# Shaping an antibody against a bacterial effector-binding protein

We start with an antibody Fv set against the helices and loops of a bacterial transcription activator effector binding protein. All structures and verdicts here come from computation, not from measured binding.

The target: MDNFKIIGISTETTNESMVDIENLWGKFWGENIADKIPNKVGDEFYAVYTDYESDYTGKYTLIIGFPVTTLDNIPDGFVGREIFVGKAKKYISKGKMPEAIIKTWTEIWQDAQLKRAYRADVTVHGQKYFDGDNAEIETYISIID

The starting design: VH: QVQLVQSGAEVKKPGSSVKVSCKASGYNFNKYFMHWVRQAPGQGLEWMGWIVASTGKTQYNEKFKGRVTITADKSTSTAYMELSSLRSEDTAVYYCARLTLDSGYWGQGTTVTVSS VL: DIQMTQSPSSLSASVGDRVTITCKASQNIYFILAWYQQKPGKAPKSLISSASDLASGVPSRFSGSGSGTDFTLTISSLQPEDFATYFCQQGFLITSTFGQGTKVEIK

The predicted pose of the binder on its target:
């Protein structure tokens, strides 16, 4: 997966609770964040997991936003970051959301042989995300080597 | 034909330690987590922690953190749980279990009795 | 930690009865819930995974439903071999928690 720039809203959290993640998504939809991000590359919105202190059991940053052409003019209350994923394993979540993506993440966490690099992990929400029971999204997990 | 075979019953004095083994067969030991769960007489199931067999990474129930140590030996496909500073309330059956989104396989249990 | 609360703690029922056991999570666990059956002196046995998926060899009289925080195990017509203790278990996120159990006894 190629490097990209993102502007979005963020939270620091852990996988001990979903509350911070659920609140950030609530803000994303409830405050029309998509409309406030300048210079978007396209219509897909990204969830980026980055700044891992250690592994999935430690602290990390979640950014919800859009790939952008420039990090100039970041709106108040937003973050801008350059994201490096590198070599990645691609997962496809099919079905009703959020159940489909929760299933994918559970499978990732329970795969004791997946050699994660913890650089940055990315879920891409394209047009198919809105297809209800037939929704489809892609998750890229950074891997070693 | 997943099998989890645990070591035999133990009788211990307060203040000592116990180490229970769980030998796995019928699957790739390195692909899965191993959980440890205990059950005091007449009581419910209490999760103690898990280990990632391939890396040795552990996560513990906070109640037992500082007294429990979970380990794995990949060469023998065996997981271990050691509980230190034993008290009478640690009297329980101790289970190893392979718990995933899709399935749960349990060892036969190991009775640990802590008596003064 | 995610707490799991089962109701009732025990119940008495007759062969043929419809039995309903509930399990409540202290926070959203989506569908990441399992049900186990345990008979005296035995290890727990898987009944249901992912809230509603029957384990291999489990009779169709067992069913699971629910998502989020509220989950239900139903036995549509209780059989003599179903007198046991039932546990729910969440495996969401990085920890796991069991409900306290529900003992199903002969009336």
């Amino acid at each position: 997966m190629d490097n990209f720039k993102i502007i979005g809203i963020s939270t620091e959290t852990t996988n001990e609770s979903m509350v911070d993640i659920e609140n950030l998504w609530g803000k994303f939809w409830g405050e029309n964040i998509a409309d406030k991000i300048p210079n978007k590359v396209g219509d897909e919105f990204y969830a980026v997991y980055t700044d891992y202190e250690s592994d999935y059991t430690g602290k990390y940053t979640l950014i919800i936003g859009f790939p952008v052409t420039t990090l100039d003019n970041i709106p108040d209350g937003f973050v801008g970051r350059e994201i490096f994923v590198g070599k990645a394993k691609k997962y496809i979540s099919k079905g009703k959301m959020p159940e489909a993506i929760i299933k994918t993440w559970t499978e990732i966490w329970q795969d004791a042989q997946l050699k994660r690099a913890y650089r940055a992990d990315v879920t891409v929400h394209g047009q198919k995300y809105f297809d209800g029971d037939n929704a489809e999204i892609e998750t890229y997990i950074s891997i070693i080597d | 034909q997943v099998q989890l075979v645990q070591s035999g019953a133990e009788v211990k004095k307060p203040g000592s330690s116990v180490k229970v083994s769980c030998k796995a067969s019928g699957y790739n030991f390195n692909k899965y987590f191993m959980h440890w769960v205990r059950q005091a007489p007449g009581q419910g199931l209490e999760w103690m922690g898990w280990i990632v067999a391939s890396t040795g990474k552990t996560q513990y129930n906070e109640k037992f953190k500082g007294r429990v140590t979970i380990t794995a030996d990949k060469s023998t496909s065996t997981a271990y749980m050691e509980l230190s500073s034993l008290r009478s309330e640690d009297t329980a059956v101790y289970y190893c279990a392979r718990l995933t989104l899709d399935s749960g396989y349990w060892g036969q249990g190991t009775t640990v009795t802590v008596s003064s | 930690d995610i707490q799991m609360t089962q109701s009732p703690s025990s119940l008495s029922a007759s062969v043929g009865d419809r039995v309903t056991i509930t399990c409540k999570a202290s926070q959203n666990i989506y569908f990441i819930l399992a049900w186990y059956q345990q008979k005296p002196g035995k290890a727990p046995k898987s009944l249901i995974s992912s809230a509603s998926d029957l384990a291999s060899g489990v009779p169709s009289r067992f069913s699971g439903s629910g998502s989020g925080t509220d989950f239900t195990l139903t036995i549509s017509s209780l059989q003599p071999e179903d007198f046991a203790t039932y546990f729910c278990q969440q495996g969401f996120l990085i920890t796991s928690t069991f409900g306290q159990g529900t003992k199903v006894e002969i009336k």

Numbering runs sequentially along each chain. HC and LC mark the antibody's heavy and light chains; unmarked residues are the target's.

LC Tyr30, LC Phe31, LC Ile32 and LC Phe92 surround helical Ile102, while LC Leu93 lies along Asn15 through Met18. The heavy chain gathers around Gln110 and Ala112, and HC Lys57 forms a salt bridge with Asp55. This design is our first incumbent, the best so far, from which each mutant is made.

## Mutant 1

Together, HC F33N, LC Y30I and LC L93S render the binder far less sticky in the prediction. HC Phe33 covers Gln110 and Ala112, LC Tyr30 hydrogen-bonds to Glu22, and LC Leu93 reaches Trp109. All three shrink, plausibly sacrificing buried surface, but no reliable structure emerges to show it.

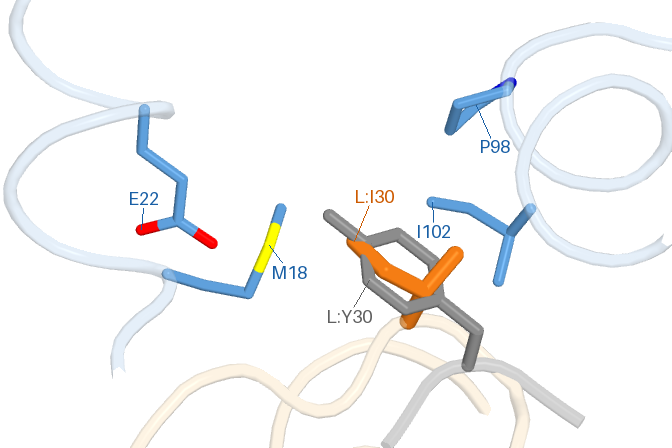
LC Y30I beside Met18, Glu22, Pro98 and Ile102, with the old side chain gray, the new orange and target residues blue. The close-ups each come from a single predicted structure, whose polar contacts are dashed; only those that persist from model to model count as bonds in the text.

## Mutant 2

The HC N28S, LC Y30I mutant is predicted to bind far less tightly than the incumbent. HC Asn28 only grazes Gln113, whereas LC Tyr30 lies against Met18, Pro98 and Ile102. Suspicion falls on the isoleucine, though it is never tested alone and the new placement is uncertain.

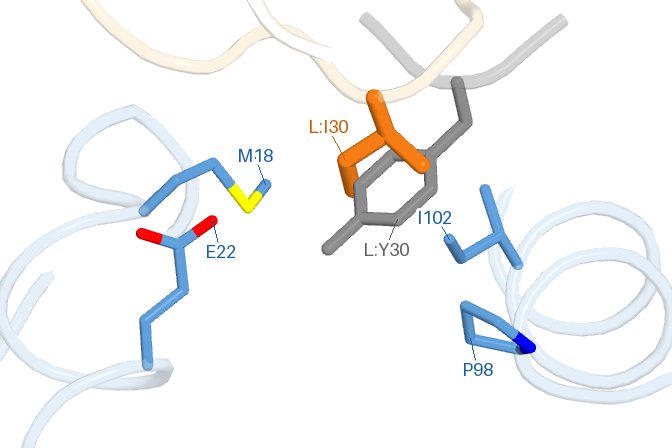
LC Y30I with Met18, Glu22, Pro98 and Ile102.

## Mutant 3

Following LC Y30W and LC F31L, predicted binding is reduced. The tryptophan keeps Pro98 and Ile102 but gives up Met18 and the Glu22 hydrogen bond. The leucine keeps Glu99 and Lys103 but loses Ile102. Thinner coverage of this hydrophobic patch may be the cost.

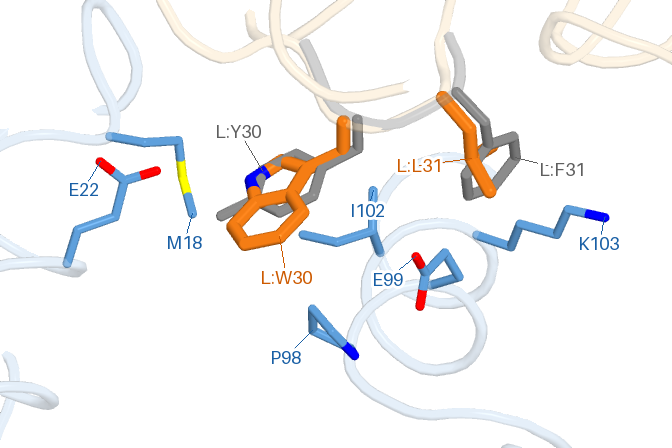
LC Y30W and LC F31L with Met18, Glu22, Pro98, Glu99, Ile102 and Lys103.

## Mutant 4

HC V52F with HC K57I makes the modelled binder much less sticky. Phenylalanine may crowd Ala112, where the valine sits, and isoleucine can supply neither the lysine's salt bridge to Asp55 nor its hydrogen bond to Thr57. With no dependable pose, both remain inferences.

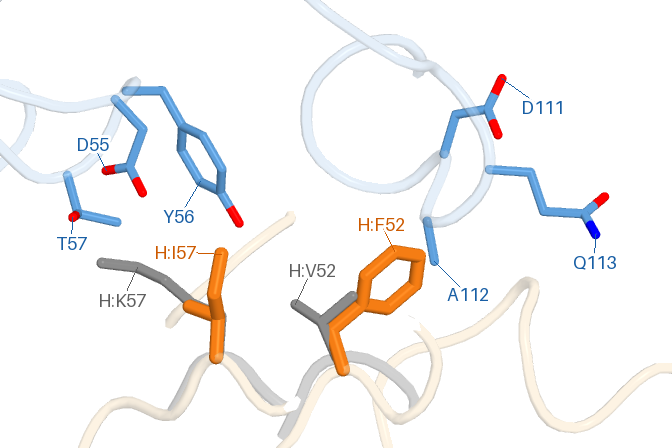
HC K57I and HC V52F, laid onto the earlier design's pose, with Asp55, Tyr56, Thr57, Asp111, Ala112 and Gln113.

## Mutant 5

The mutant carrying HC Y32R, HC S54N and LC L93H is expected to bind far more weakly. HC Tyr32 is peripheral, but HC Ser54 hydrogen-bonds to the Ala112 backbone, and the longer asparagine might not fit. Histidine adds polarity near Trp109. The model cannot place this complex convincingly.

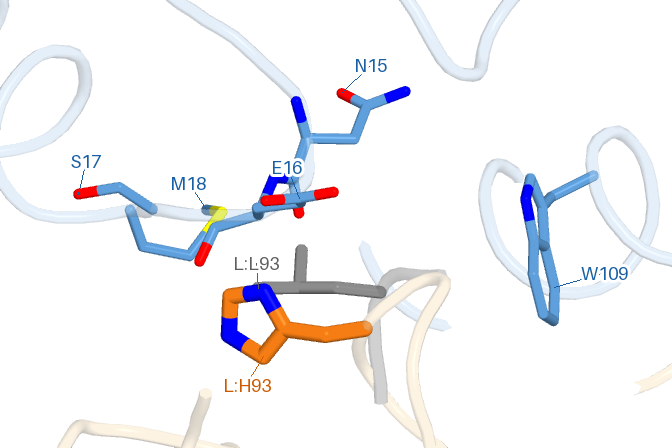
LC L93H with Asn15, Glu16, Ser17, Met18 and Trp109.

## Mutant 6

After HC K31M, LC Q27R and LC F92A, computed binding drops sharply, and the pose is unresolved. HC Lys31 touches Gln113 and bonds to Ala112 through its backbone, as methionine also could. LC Gln27 is marginal. Stripping the LC Phe92 ring from Met18 and Ile102 seems the likeliest harm.

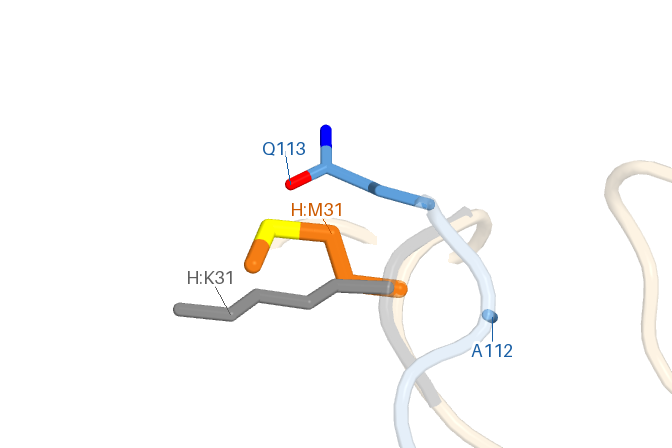
HC K31M with Ala112 and Gln113.

## Mutant 7

HC L101K and LC F31M leave predicted stickiness about the same, so the incumbent stays. The lysine retains Thr106 and the backbone hydrogen bond to Gln110, and also touches Glu107. Methionine preserves the phenylalanine's contacts with Glu99, Ile102 and Lys103. Long, flexible side chains apparently substitute adequately here.

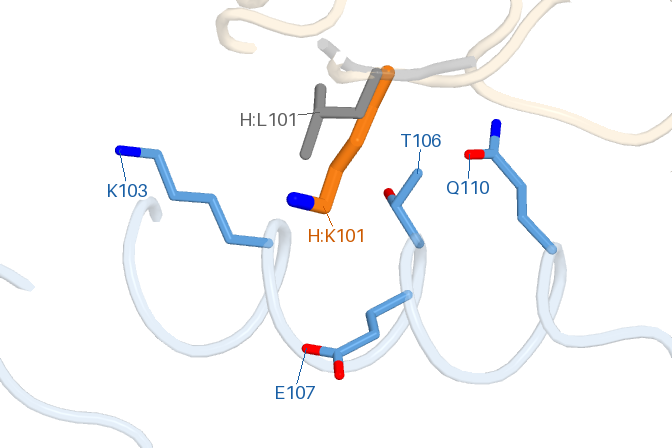
HC L101K with Lys103, Thr106, Glu107 and Gln110.

## Mutant 8

With HC N30I, HC K57S and LC Y30H, the mutant is predicted to bind much less tightly. HC Asn30 merely skirts Ala112 and Gln113. Serine removes the charge facing Asp55, and histidine brings a more polar ring to Ile102. Either could matter, but there is no trustworthy structure to consult.

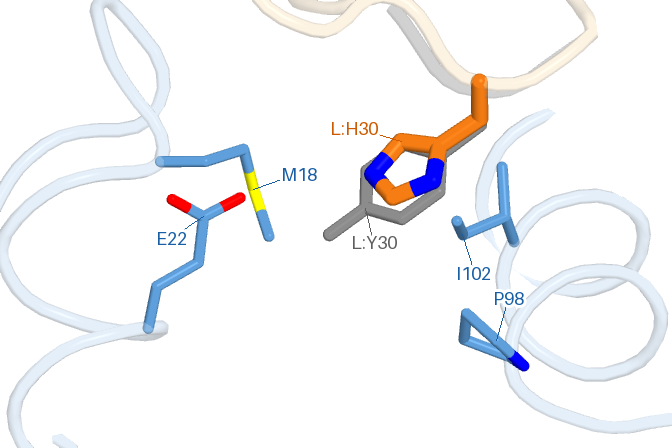
LC Y30H with Met18, Glu22, Pro98 and Ile102.

## Mutant 9

Following HC Y32M, HC T100R and LC L93V, modelled binding is greatly reduced. The original heavy-chain residues only brush Ala112 and Gln110, though a bulky arginine might disturb CDR-H3. Valine shortens the reach toward Trp109. The geometry is too uncertain to identify a cause.

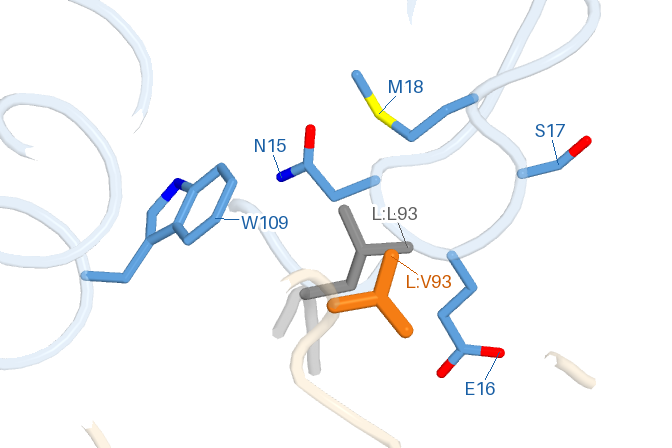
LC L93V with Asn15, Glu16, Ser17, Met18 and Trp109.

## Mutant 10

HC T100P and HC L101I render the binder far less sticky by prediction. The isoleucine touches Thr106 and Gln110, but the backbone hydrogen bond to Gln110 disappears. HC Lys31 also loses Ala112 and Gln113, and HC Phe33 loses Ala112. Proline beside a beta-branched residue may reshape CDR-H3 and shift its neighbors.

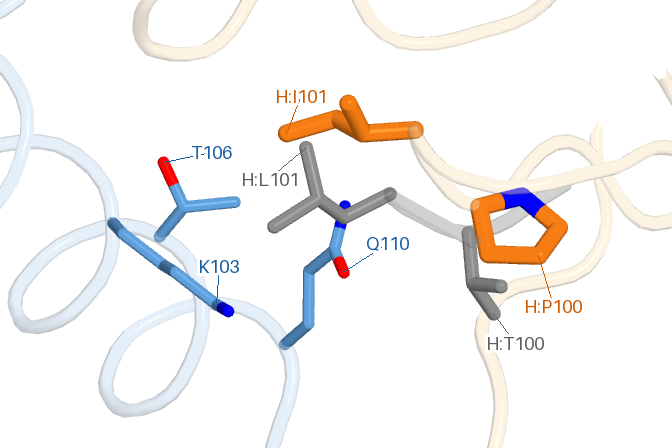
HC L101I and HC T100P with Lys103, Thr106 and Gln110.

## Mutant 11

The HC Q59I, LC I94V mutant is predicted to bind more tightly and becomes the incumbent. Where glutamine hardly reaches Thr57, isoleucine rests against it, perhaps suiting its methyl group. The smaller valine keeps Asn15 and Thr57 while releasing Glu16 and Tyr56. We cannot divide the credit.

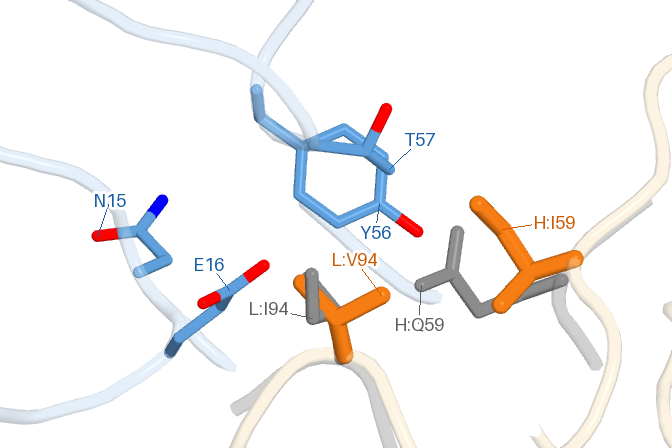
LC I94V and HC Q59I with Asn15, Glu16, Tyr56 and Thr57.

## Mutant 12

After HC Y32R and LC Y30R, expected binding falls steeply, with no credible pose. HC Tyr32 has little contact to lose. At LC 30, arginine could in principle pair with Glu22, but its charge probably sits poorly against Met18, Pro98 and Ile102.

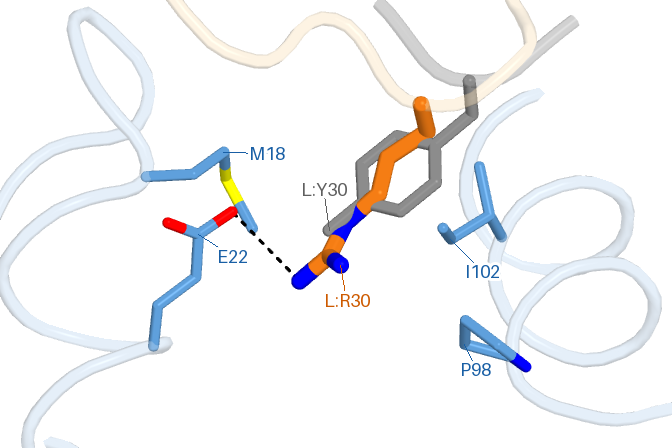
LC Y30R with Met18, Glu22, Pro98 and Ile102.

## Mutant 13

LC Q27N, LC F31L and LC L93F make the modelled binder stickier, and all three carry forward. The asparagine has no lasting contact, and LC Leu31 again lacks Ile102. LC Phe93 trades Ser17 and Met18 for Tyr56 and Thr57, keeping Trp109.

Elsewhere, LC Asp53 gains a salt bridge to Lys103, and HC Leu101 reaches Lys103 and Glu107. These gains, with the new aromatic contact, may outweigh heavy-chain packing lost at Asp55, Thr57 and Ala112.

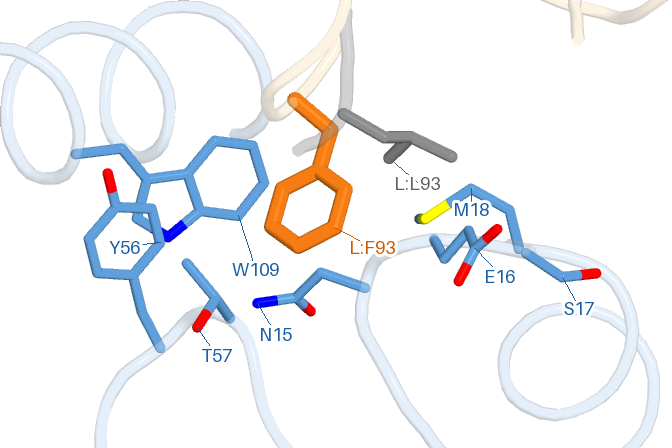
LC L93F with Asn15, Glu16, Ser17, Met18, Tyr56, Thr57 and Trp109.

## Mutant 14

The mutant with LC L31K, LC D53W and LC F93S is predicted to bind less tightly than the incumbent. The lysine touches Glu99 but not Lys103, which may repel it. Tryptophan forfeits the Lys103 salt bridge, and serine only skims Glu16 and Trp109. New heavy-chain contacts with Tyr56, Trp109 and Ala112 apparently do not compensate.

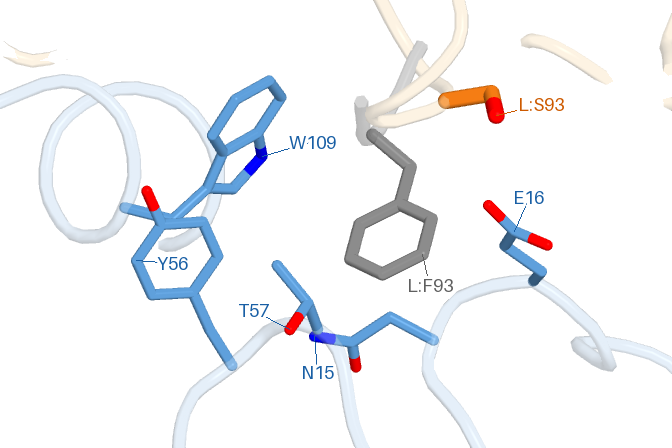
LC F93S with Asn15, Glu16, Tyr56, Thr57 and Trp109.

## Mutant 15

Following HC F33Y, LC L31N and LC F92I, computed binding is reduced. The tyrosine adds hydrogen bonds to Tyr56 and the Trp109 backbone. However, the asparagine loses Lys103, the isoleucine loses Met18, and the LC Asp53 salt bridge breaks. The light chain's losses seem to exceed the heavy chain's gains.

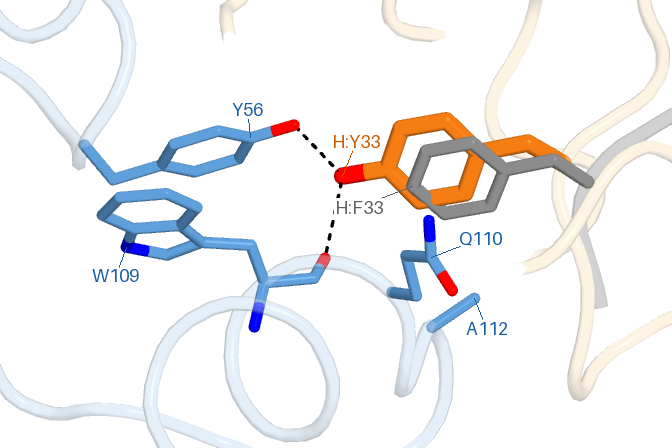
HC F33Y with Tyr56, Trp109, Gln110 and Ala112.

## Mutant 16

LC Y30V and LC F93S render the binder stickier in the prediction, and both are kept. Valine gives up the Glu22 hydrogen bond but retains Met18, Pro98 and Ile102 and adds Glu99. The serine now hydrogen-bonds to Glu16. As in mutant 14, HC Phe33 reaches Trp109 and HC Trp50 reaches Tyr56, perhaps using space the ring vacates.

Similar choices, LC Ile30 and this same serine, fare badly in mutant 1, so the surrounding replacements probably matter.

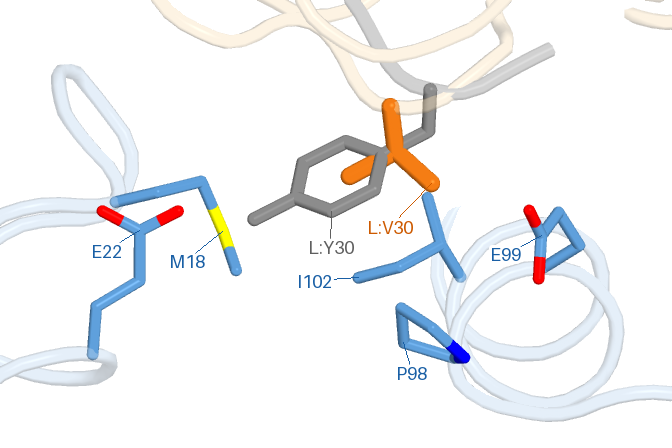
LC Y30V with Met18, Glu22, Pro98, Glu99 and Ile102.

## What the target wants

Mutant 16 is the overall best, with a confidently modelled interface and predicted binding far stronger than the start's. It differs by HC Q59I and LC Q27N, Y30V, F31L, L93S and I94V.

The final design: VH: QVQLVQSGAEVKKPGSSVKVSCKASGYNFNKYFMHWVRQAPGQGLEWMGWIVASTGKTIYNEKFKGRVTITADKSTSTAYMELSSLRSEDTAVYYCARLTLDSGYWGQGTTVTVSS VL: DIQMTQSPSSLSASVGDRVTITCKASNNIVLILAWYQQKPGKAPKSLISSASDLASGVPSRFSGSGSGTDFTLTISSLQPEDFATYFCQQGFSVTSTFGQGTKVEIK

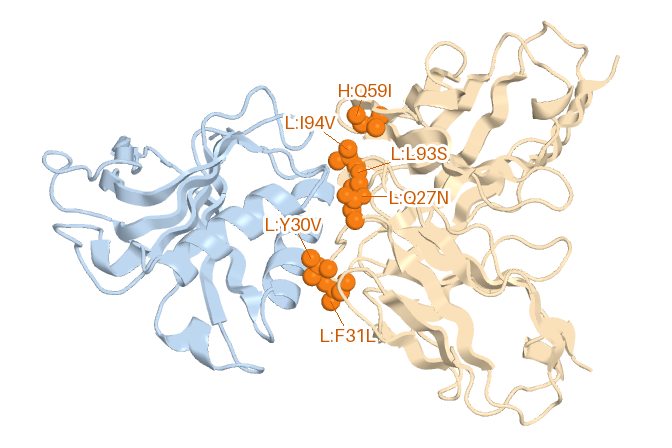
The whole final complex, target pale blue and binder pale orange, with side chains that differ from the start as orange spheres.

The predictions favor hydrophobic cover over Met18, Pro98 and Ile102, from compact LC Val30, LC Ile32 and aromatic LC Phe92, with a nonpolar LC 31 along Glu99 and Lys103. Around Tyr56 and Trp109, they favor HC Phe33, HC Trp50 and LC Val94, with room for a small polar LC 93 facing Glu16.

They also favor keeping the salt bridges from HC Lys57 to Asp55 and LC Asp53 to Lys103, and the hydrogen bonds from HC 101 to Gln110 and from HC 31 and HC Ser54 to Ala112.

They discourage charge at LC 30, polarity at LC 31, shrinking LC 92, bulk at HC 52 and proline at HC 100. Since every mutant combines replacements, these preferences are inferred from combinations, and none is established alone.